The surface that this binder covered was a mixed one. Greasy side chains and small residues made up much of it, and several positively charged residues sat among them. It belonged to the (2Fe-2S) ferredoxin domain-containing protein from Nitrobacteraceae, and proteins of this family typically carry electrons on an iron-sulfur cluster. The binder was a minibinder, a small protein built from four helices. Every structure and every effect on binding described here was computed by a prediction model; none was measured in a laboratory.

The target, in full: MPEKSSKSASPMLVRPRRAAPVLVCRKCLKRSDEGRDVGRALKSELKARRPDGLKPAKLVMTGCFGLCPKRSIVVASGASLQRQEYVLVEDRDQVPRALALLNGERDG

The binder as it stood at the outset: SREEREELKEFLKDFRRRLQKMSKEELRAALQELDEKLSRHISDKRVRPYIAAFLRFLENRLENGPIEDVKEVIAALLDYILDMLDDES

On the target, the loop from Ser8 to Pro21 ran along much of the contact area. Leu23, Val60 and Phe65 added a hydrophobic patch, and Gly78, Ala79, Leu81 and Gln82 came from a helix. The positive charges were Arg17, Arg18, Arg26 and Lys55. On the binder, the third and fourth helices did most of the work. Phe54 and Phe57 of helix three lay against the hydrophobic patch, while Asp69, Tyr80 and Asp83 of helix four met the loop and the basic residues. Helix one added Arg5 and Leu8, both against the target's Met12.

Trial one was p.Tyr80Phe, on the binder's fourth helix. Tyr80 had rested against the target's Arg18, Ala19, Ala20 and Pro21. The p.Tyr80Phe variant was predicted to bind the target less avidly than the parent, so the parent stayed as it was. In the model, Phe80 still touched Ala20 and Pro21 but had let go of Arg18 and Ala19, and nearby Asp83 no longer packed against Arg17. The replacement removed only a hydroxyl, so the likely reason is that this polar group suited the edge of the site near Arg18.

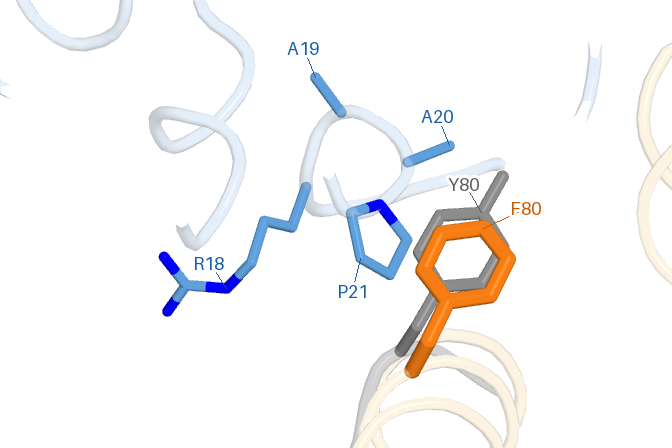
The p.Tyr80Phe replacement beside target residues Arg18, Ala19, Ala20 and Pro21, with the old side chain in gray, the new one in orange and the target's residues in blue. Dashes in these pictures mark polar contacts in a single prediction; the discussion ignores those that don't recur across predictions.

Trial two paired p.Asp79Trp with p.Met84Glu, both on helix four. Asp79 had made only slight contact with the target's Lys58, whereas Met84 had packed against Val14 and Pro16. Together the replacements were predicted to be strongly unfavorable for binding, and the parent was kept. The model gave no trustworthy placement of this variant on the target, so there were no new contacts to interpret. One plausible factor is that Glu84 put a charge where a greasy side chain had met greasy neighbors, but the pair was never separated.

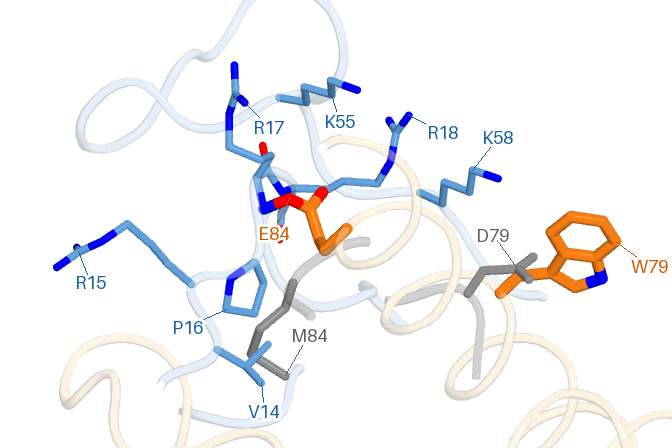
The p.Asp79Trp and p.Met84Glu replacements, with target residues including Val14, Pro16, Arg17 and Lys58.

Trial three was p.Asp83Gln, near the end of helix four. Asp83 had packed on the target's Arg17 and formed a salt bridge with Lys55. Benchmarked against the parent, the p.Asp83Gln variant ranked lower for predicted binding and was not carried forward. Gln83 kept no more than a glancing contact with Arg18. Farther along the helix, Asp69 lost its salt bridge with Arg26, Ala76 its packing on Pro21, and Tyr80 its touch on Ala19. Glutamine is polar but uncharged, so the loss of a negative charge among basic residues probably mattered.

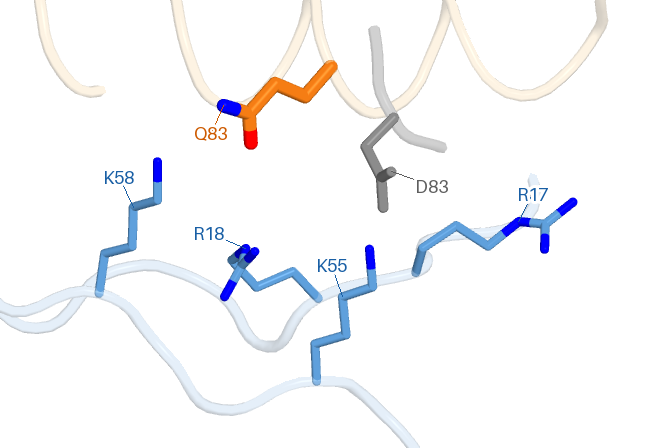
The p.Asp83Gln replacement near target residues Arg17, Arg18, Lys55 and Lys58.

Trial four was p.Leu8Met, on the first helix, where Leu8 had packed on the target's Met12. The p.Leu8Met variant was predicted to bind the target about as well as the parent, which remained in place. Met8 packed on the same Met12, though the binder's Arg5 gave up its own packing there. Leucine and methionine are both hydrophobic and similar in size, which probably explains why the exchange made so little difference.

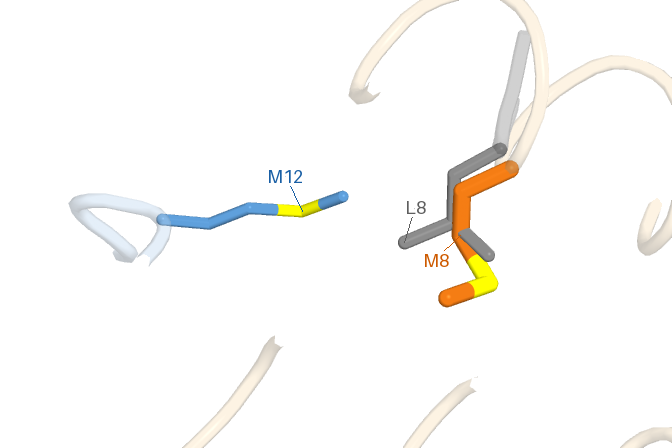
The p.Leu8Met replacement facing target residue Met12.

Trial five was p.Asp87Glu, in the tail after helix four. Asp87 had only brushed the target's Arg17. The replacement was predicted to be neutral for binding, and the parent did not change. In the model, the backbone of Glu87 formed a hydrogen bond to Arg17. The negative charge was the same before and after, which may be why the outcome barely moved.

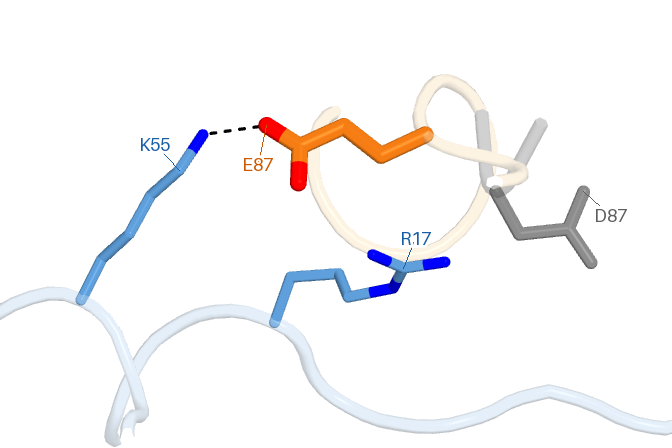
The p.Asp87Glu replacement near target residues Arg17 and Lys55.

Trial six was p.Ala76Val, on helix four, where Ala76 had sat against the target's Pro21 and Val60. Benchmarked against the parent, the p.Ala76Val variant ranked equally for predicted binding, and the parent held. Val76 packed on the same two residues, while Tyr80 lost its contact with Ala19. Both side chains are small and hydrophobic, so the site probably had room for either.

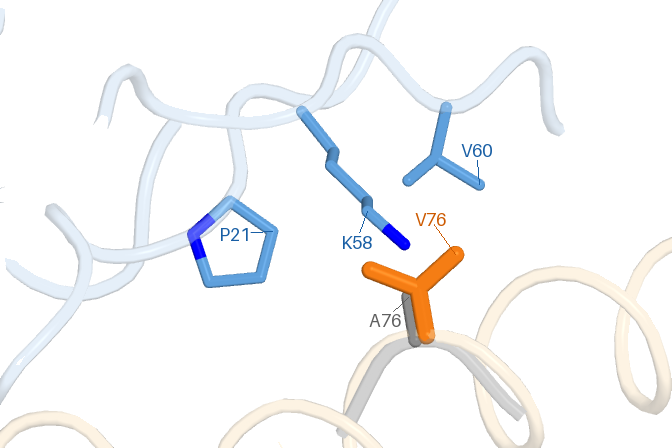
The p.Ala76Val replacement with target residues Pro21, Lys58 and Val60.

Trial seven was p.Tyr50Glu, on helix three. Tyr50 had packed its ring on the target's Gly78 and Ala79. The p.Tyr50Glu variant was predicted to bind the target far more avidly than the parent, and it became the new parent. Glu50 still packed on Gly78, and its side chain now formed a hydrogen bond to the backbone of Ala79. Elsewhere, Arg40 lost its packing on Ala9. A slimmer, polar side chain may have suited this spot better than a bulky ring, but the contacts alone do not account for so large a predicted gain.

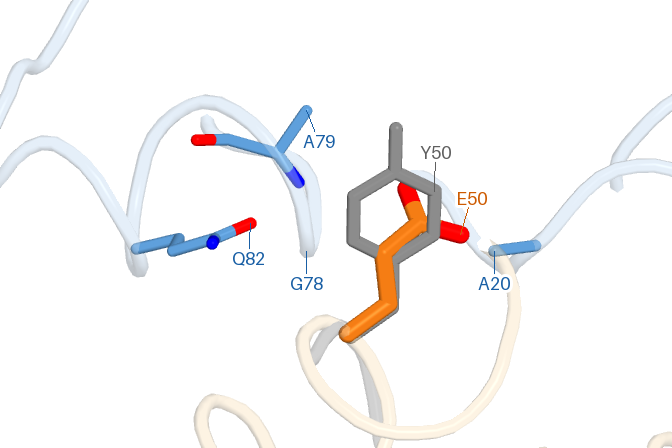
The p.Tyr50Glu replacement beside target residues Ala20, Gly78, Ala79 and Gln82.

Trial eight, built on the Glu50 parent, joined p.Ser43Asn with p.Asp83Trp. Ser43, in a loop, had only grazed the target's Pro11; Asp83 had packed on Arg17. The combination was predicted to be strongly unfavorable for binding, so the Glu50 design remained the parent. Asn43 made no lasting contact, while Trp83 packed on both Arg17 and Arg18. More contact at position 83 therefore did not bring a better prediction. Loss of the negative charge beside those arginines may have contributed, though the two replacements were not tested apart.

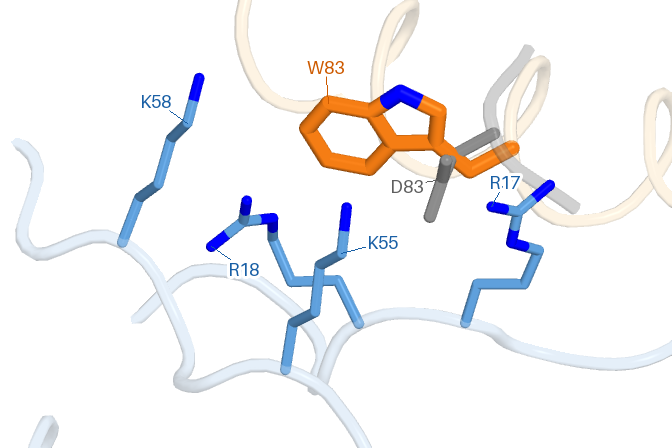
The p.Asp83Trp replacement among target residues Arg17, Arg18, Lys55 and Lys58.

Trial nine was p.Phe54Tyr, on helix three. Phe54 had packed on the target's Pro21, Leu23 and Gly78. Benchmarked against the parent, the p.Phe54Tyr variant ranked higher for predicted binding and was carried forward, alongside Glu50. Tyr54 kept those contacts and added Ala20 and Ser77, and its side chain formed hydrogen bonds to the backbone of Pro21 and Gly78. Glu50 lost its hydrogen bond to Ala79 in the same model. The likely reason for the gain is that tyrosine kept the aromatic ring and brought a hydroxyl that could hydrogen-bond.

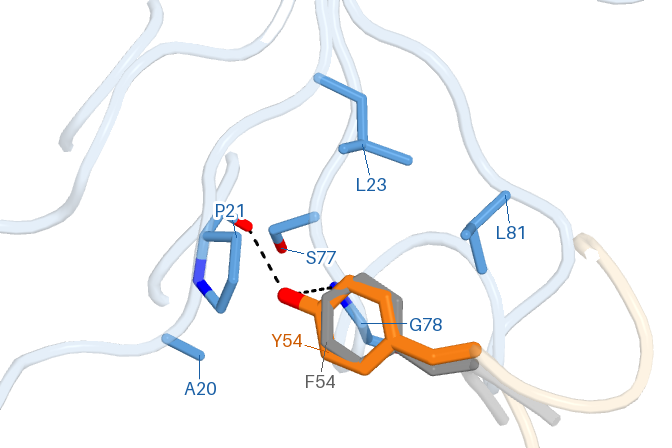
The p.Phe54Tyr replacement with target residues including Ala20, Pro21, Leu23, Ser77 and Gly78.

Trial ten was p.Glu88Pro, in the binder's tail, where Glu88 had barely reached the target's Arg17. The p.Glu88Pro variant was predicted to bind the target about as well as the parent, which was kept. Pro88 made no steady contact. With so little contact there to begin with, there was probably not much to lose.

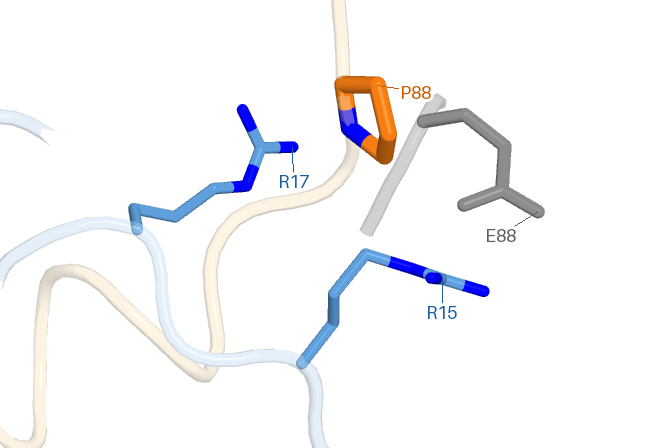
The p.Glu88Pro replacement near target residues Arg15 and Arg17.

Trial eleven combined p.Gly65Gln with p.Met84Ala. Gly65, in the loop before helix four, had no steady contact with the target; Met84 had packed on Val14 and shared a backbone-to-backbone hydrogen bond with Arg15. The pair was predicted to be neutral for binding, and the parent stayed. Gln65 packed on Gly63, and its side chain hydrogen-bonded to the backbone of Cys64. Ala84 kept the backbone pairing but not the packing on Val14, and Asp69 lost a hydrogen bond to Gly63. A gain at one position may have offset a loss at the other, but the trial could not show that.

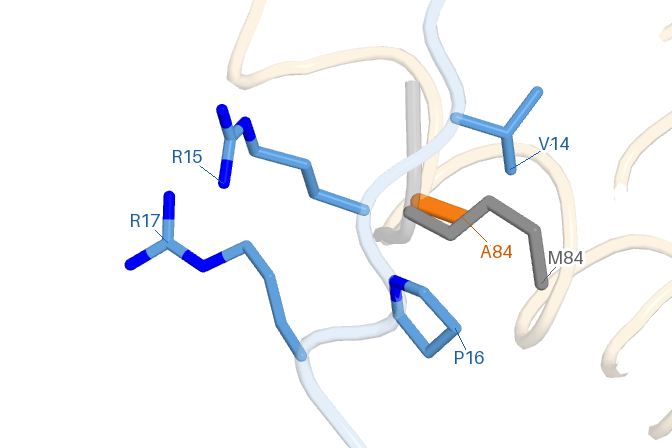
The p.Met84Ala replacement with target residues Val14, Arg15, Pro16 and Arg17.

Trial twelve brought p.Gly65Gln again, this time with p.Asp83Glu. Gly65 was still without steady contact, and Asp83 packed on the target's Arg17 and formed salt bridges with Arg18 and Lys55. Benchmarked against the parent, the double variant ranked higher for predicted binding, and both replacements were carried forward. The side chain of Gln65 hydrogen-bonded to the backbone of Gly63 and Cys64. Glu83 packed on both arginines and kept the salt bridge with Arg18, but not the one with Lys55. Gln65 added polar contacts and Glu83 preserved the negative charge, so either or both may have helped.

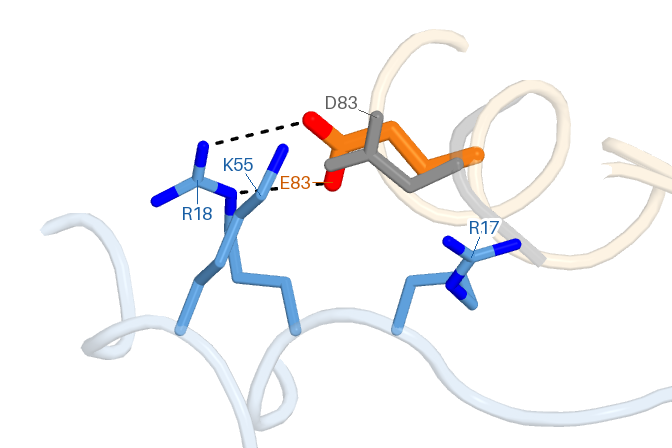
The p.Asp83Glu replacement facing target residues Arg17, Arg18 and Lys55.

Trial thirteen paired p.Glu4Asn on helix one with p.His41Tyr on helix two. Glu4 had lightly touched the target's Ser8 and Met12, and His41 had packed on Met12. The double variant was predicted to bind the target about as well as the parent, so nothing was carried forward. Asn4 retained a faint contact with Met12, and Tyr41 packed on that same residue. Histidine and tyrosine both offer a flat aromatic ring, which may be why Met12 accepted either.

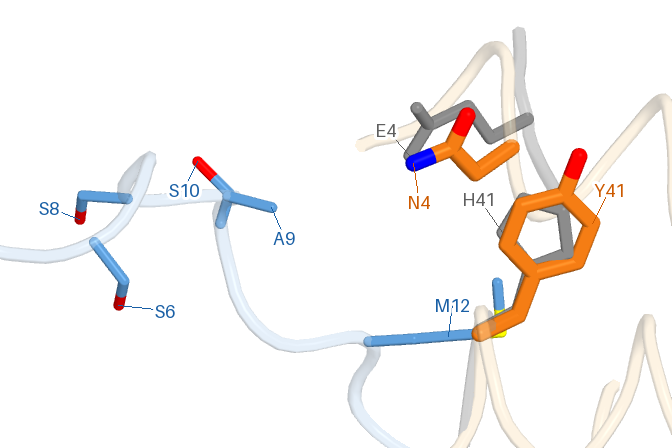
The p.Glu4Asn and p.His41Tyr replacements near target residues including Ser8, Ser10 and Met12.

Trial fourteen was p.Ala52Arg, on helix three, at a position with no steady contact with the target. The replacement was predicted to be neutral for binding, and the parent was retained. Arg52 made no steady contact either. There were small shifts elsewhere, such as Asp44 losing its packing on Val14. A side chain that does not meet the target would be expected to have little direct effect.

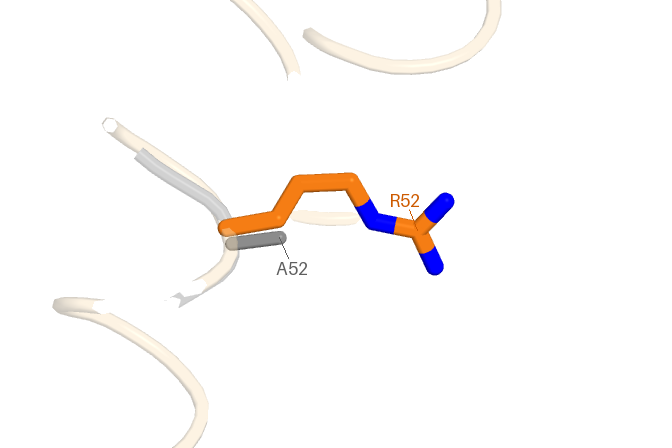
The p.Ala52Arg replacement, with no target residue close enough to be drawn.

Trial fifteen was p.Ala53Gly, one position along. Ala53 had packed on the target's Leu81 and Gln82. Benchmarked against the parent, the p.Ala53Gly variant ranked equally for predicted binding, and the parent was unchanged. Gly53 only skimmed Gly78, Leu81 and Gln82. Tyr54 lost its packing on Ala20 and Ser77, while Glu50 gained a side-chain hydrogen bond to the backbone of Gly78. Alanine's methyl group is small, so removing it probably cost little.

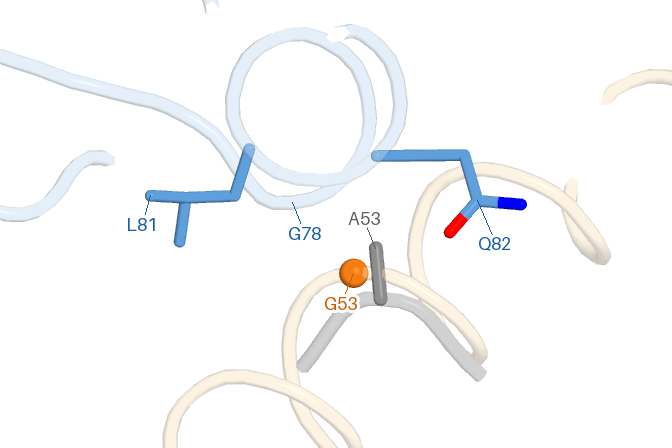
The p.Ala53Gly replacement beside target residues Gly78, Leu81 and Gln82.

Trial sixteen joined p.Pro49Gly and p.Phe57Trp, both on helix three. Pro49 had packed on the target's Gln82, and Phe57 on Leu23, Phe65 and Leu81. The double variant was predicted to bind the target about as well as the parent, which stayed in place. Gly49 hardly met Gln82, whereas Trp57 kept all of Phe57's contacts and added Thr62. Both phenylalanine and tryptophan are large and aromatic, so the hydrophobic patch may have accepted either, although the paired change leaves some doubt.

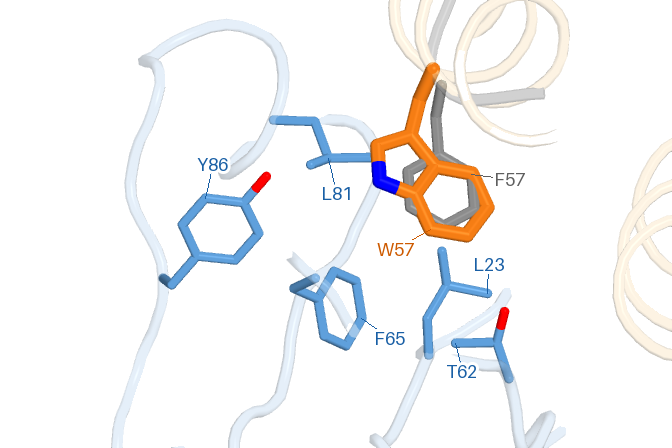
The p.Phe57Trp replacement with target residues Leu23, Thr62, Phe65, Leu81 and Tyr86.

Trial seventeen combined p.Glu72Ser with p.Met84Ala on helix four. Glu72 had formed a salt bridge with the target's Arg26. Met84 had packed on Val14 and Arg15 and shared a backbone-to-backbone hydrogen bond with Arg15. The pair was predicted to be neutral for binding, and the parent remained. Ser72 only grazed Val60 and Met61, while Ala84 kept the backbone hydrogen bond. The binder's Asp69 still held its salt bridge with Arg26, which may have softened the loss of Glu72's charge.

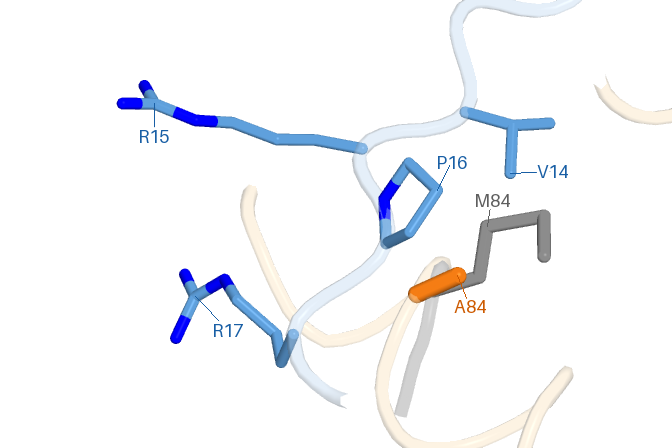
The p.Met84Ala replacement near target residues Val14, Arg15, Pro16 and Arg17.

Trial eighteen replaced two tyrosines, with p.Tyr54Thr on helix three and p.Tyr80Leu on helix four. Tyr54 had packed on the target's Ala20, Pro21, Leu23, Ser77 and Gly78, with side-chain hydrogen bonds to the backbone of Pro21 and Gly78. Tyr80 had covered Arg18 through Pro21. Benchmarked against the parent, the double variant ranked lower for predicted binding and was set aside. Thr54 made only faint contacts, and Leu80 packed on Arg18 alone. Losing two aromatic rings and their contacts is the likely reason, though the share of each is unknown.

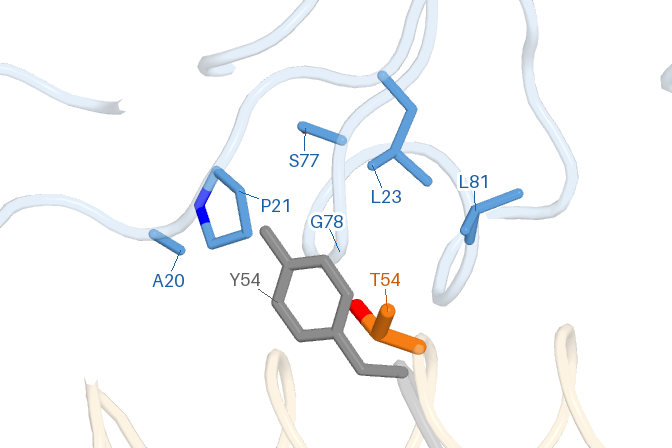
The p.Tyr54Thr replacement with target residues including Ala20, Pro21, Leu23, Ser77 and Gly78.

That closed the series. The overall best was the parent set in trial twelve, which carried p.Tyr50Glu, p.Phe54Tyr, p.Gly65Gln and p.Asp83Glu, and it was predicted to bind far better than the starting design.

The best design in full: SREEREELKEFLKDFRRRLQKMSKEELRAALQELDEKLSRHISDKRVRPEIAAYLRFLENRLENQPIEDVKEVIAALLDYILEMLDDES

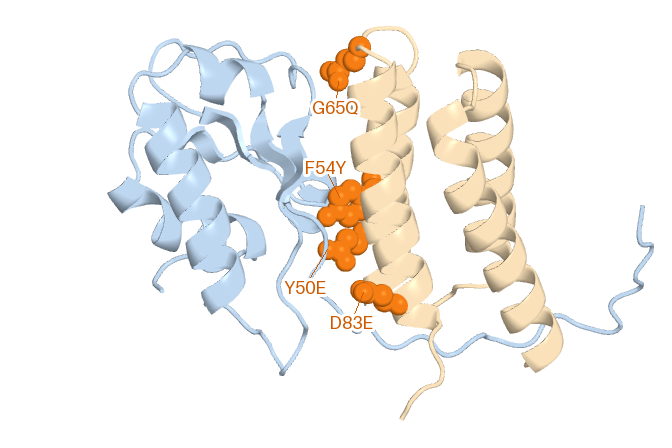
The whole final complex, with the target in pale blue, the binder in pale orange and the side chains that differ from the start shown as orange spheres.

So what did this target want from a binder, as far as the predictions could say? On helix three, they favored glutamate over tyrosine at position 50, beside the target's Gly78 and Ala79. At position 54 they favored tyrosine, a ring with a hydroxyl, against Pro21, Leu23 and Gly78. Position 57 carried a large aromatic side chain against Leu23, Phe65 and Leu81, and tryptophan seemed tolerated there, though it was tried only alongside another change.

On helix four, the predictions favored keeping tyrosine at position 80, where losing the hydroxyl alone was unfavorable. They also favored a negative charge at position 83, facing Arg17 and Arg18. Glutamine there was unfavorable by itself, and tryptophan fared badly in a pair. Glutamate appeared in a favorable pair with Gln65, so its own contribution remains open, as does that of Gln65, whose side chain reached the backbone around Gly63 and Cys64. Asp69 and Glu72 both faced Arg26, and the loss of Glu72 was tolerated in a pair.

Other positions looked forgiving. Leucine or methionine served at position 8, alanine or valine at 76, and alanine or glycine at 53. Alanine at position 84 was neutral in two different pairs, while glutamate there belonged to a strongly unfavorable one, so a charge at that spot is best treated with caution. Above all, the predictions advised against giving up the negative charge at position 83 or the tyrosine at 80, and against assuming that a larger side chain with more contacts would bind better.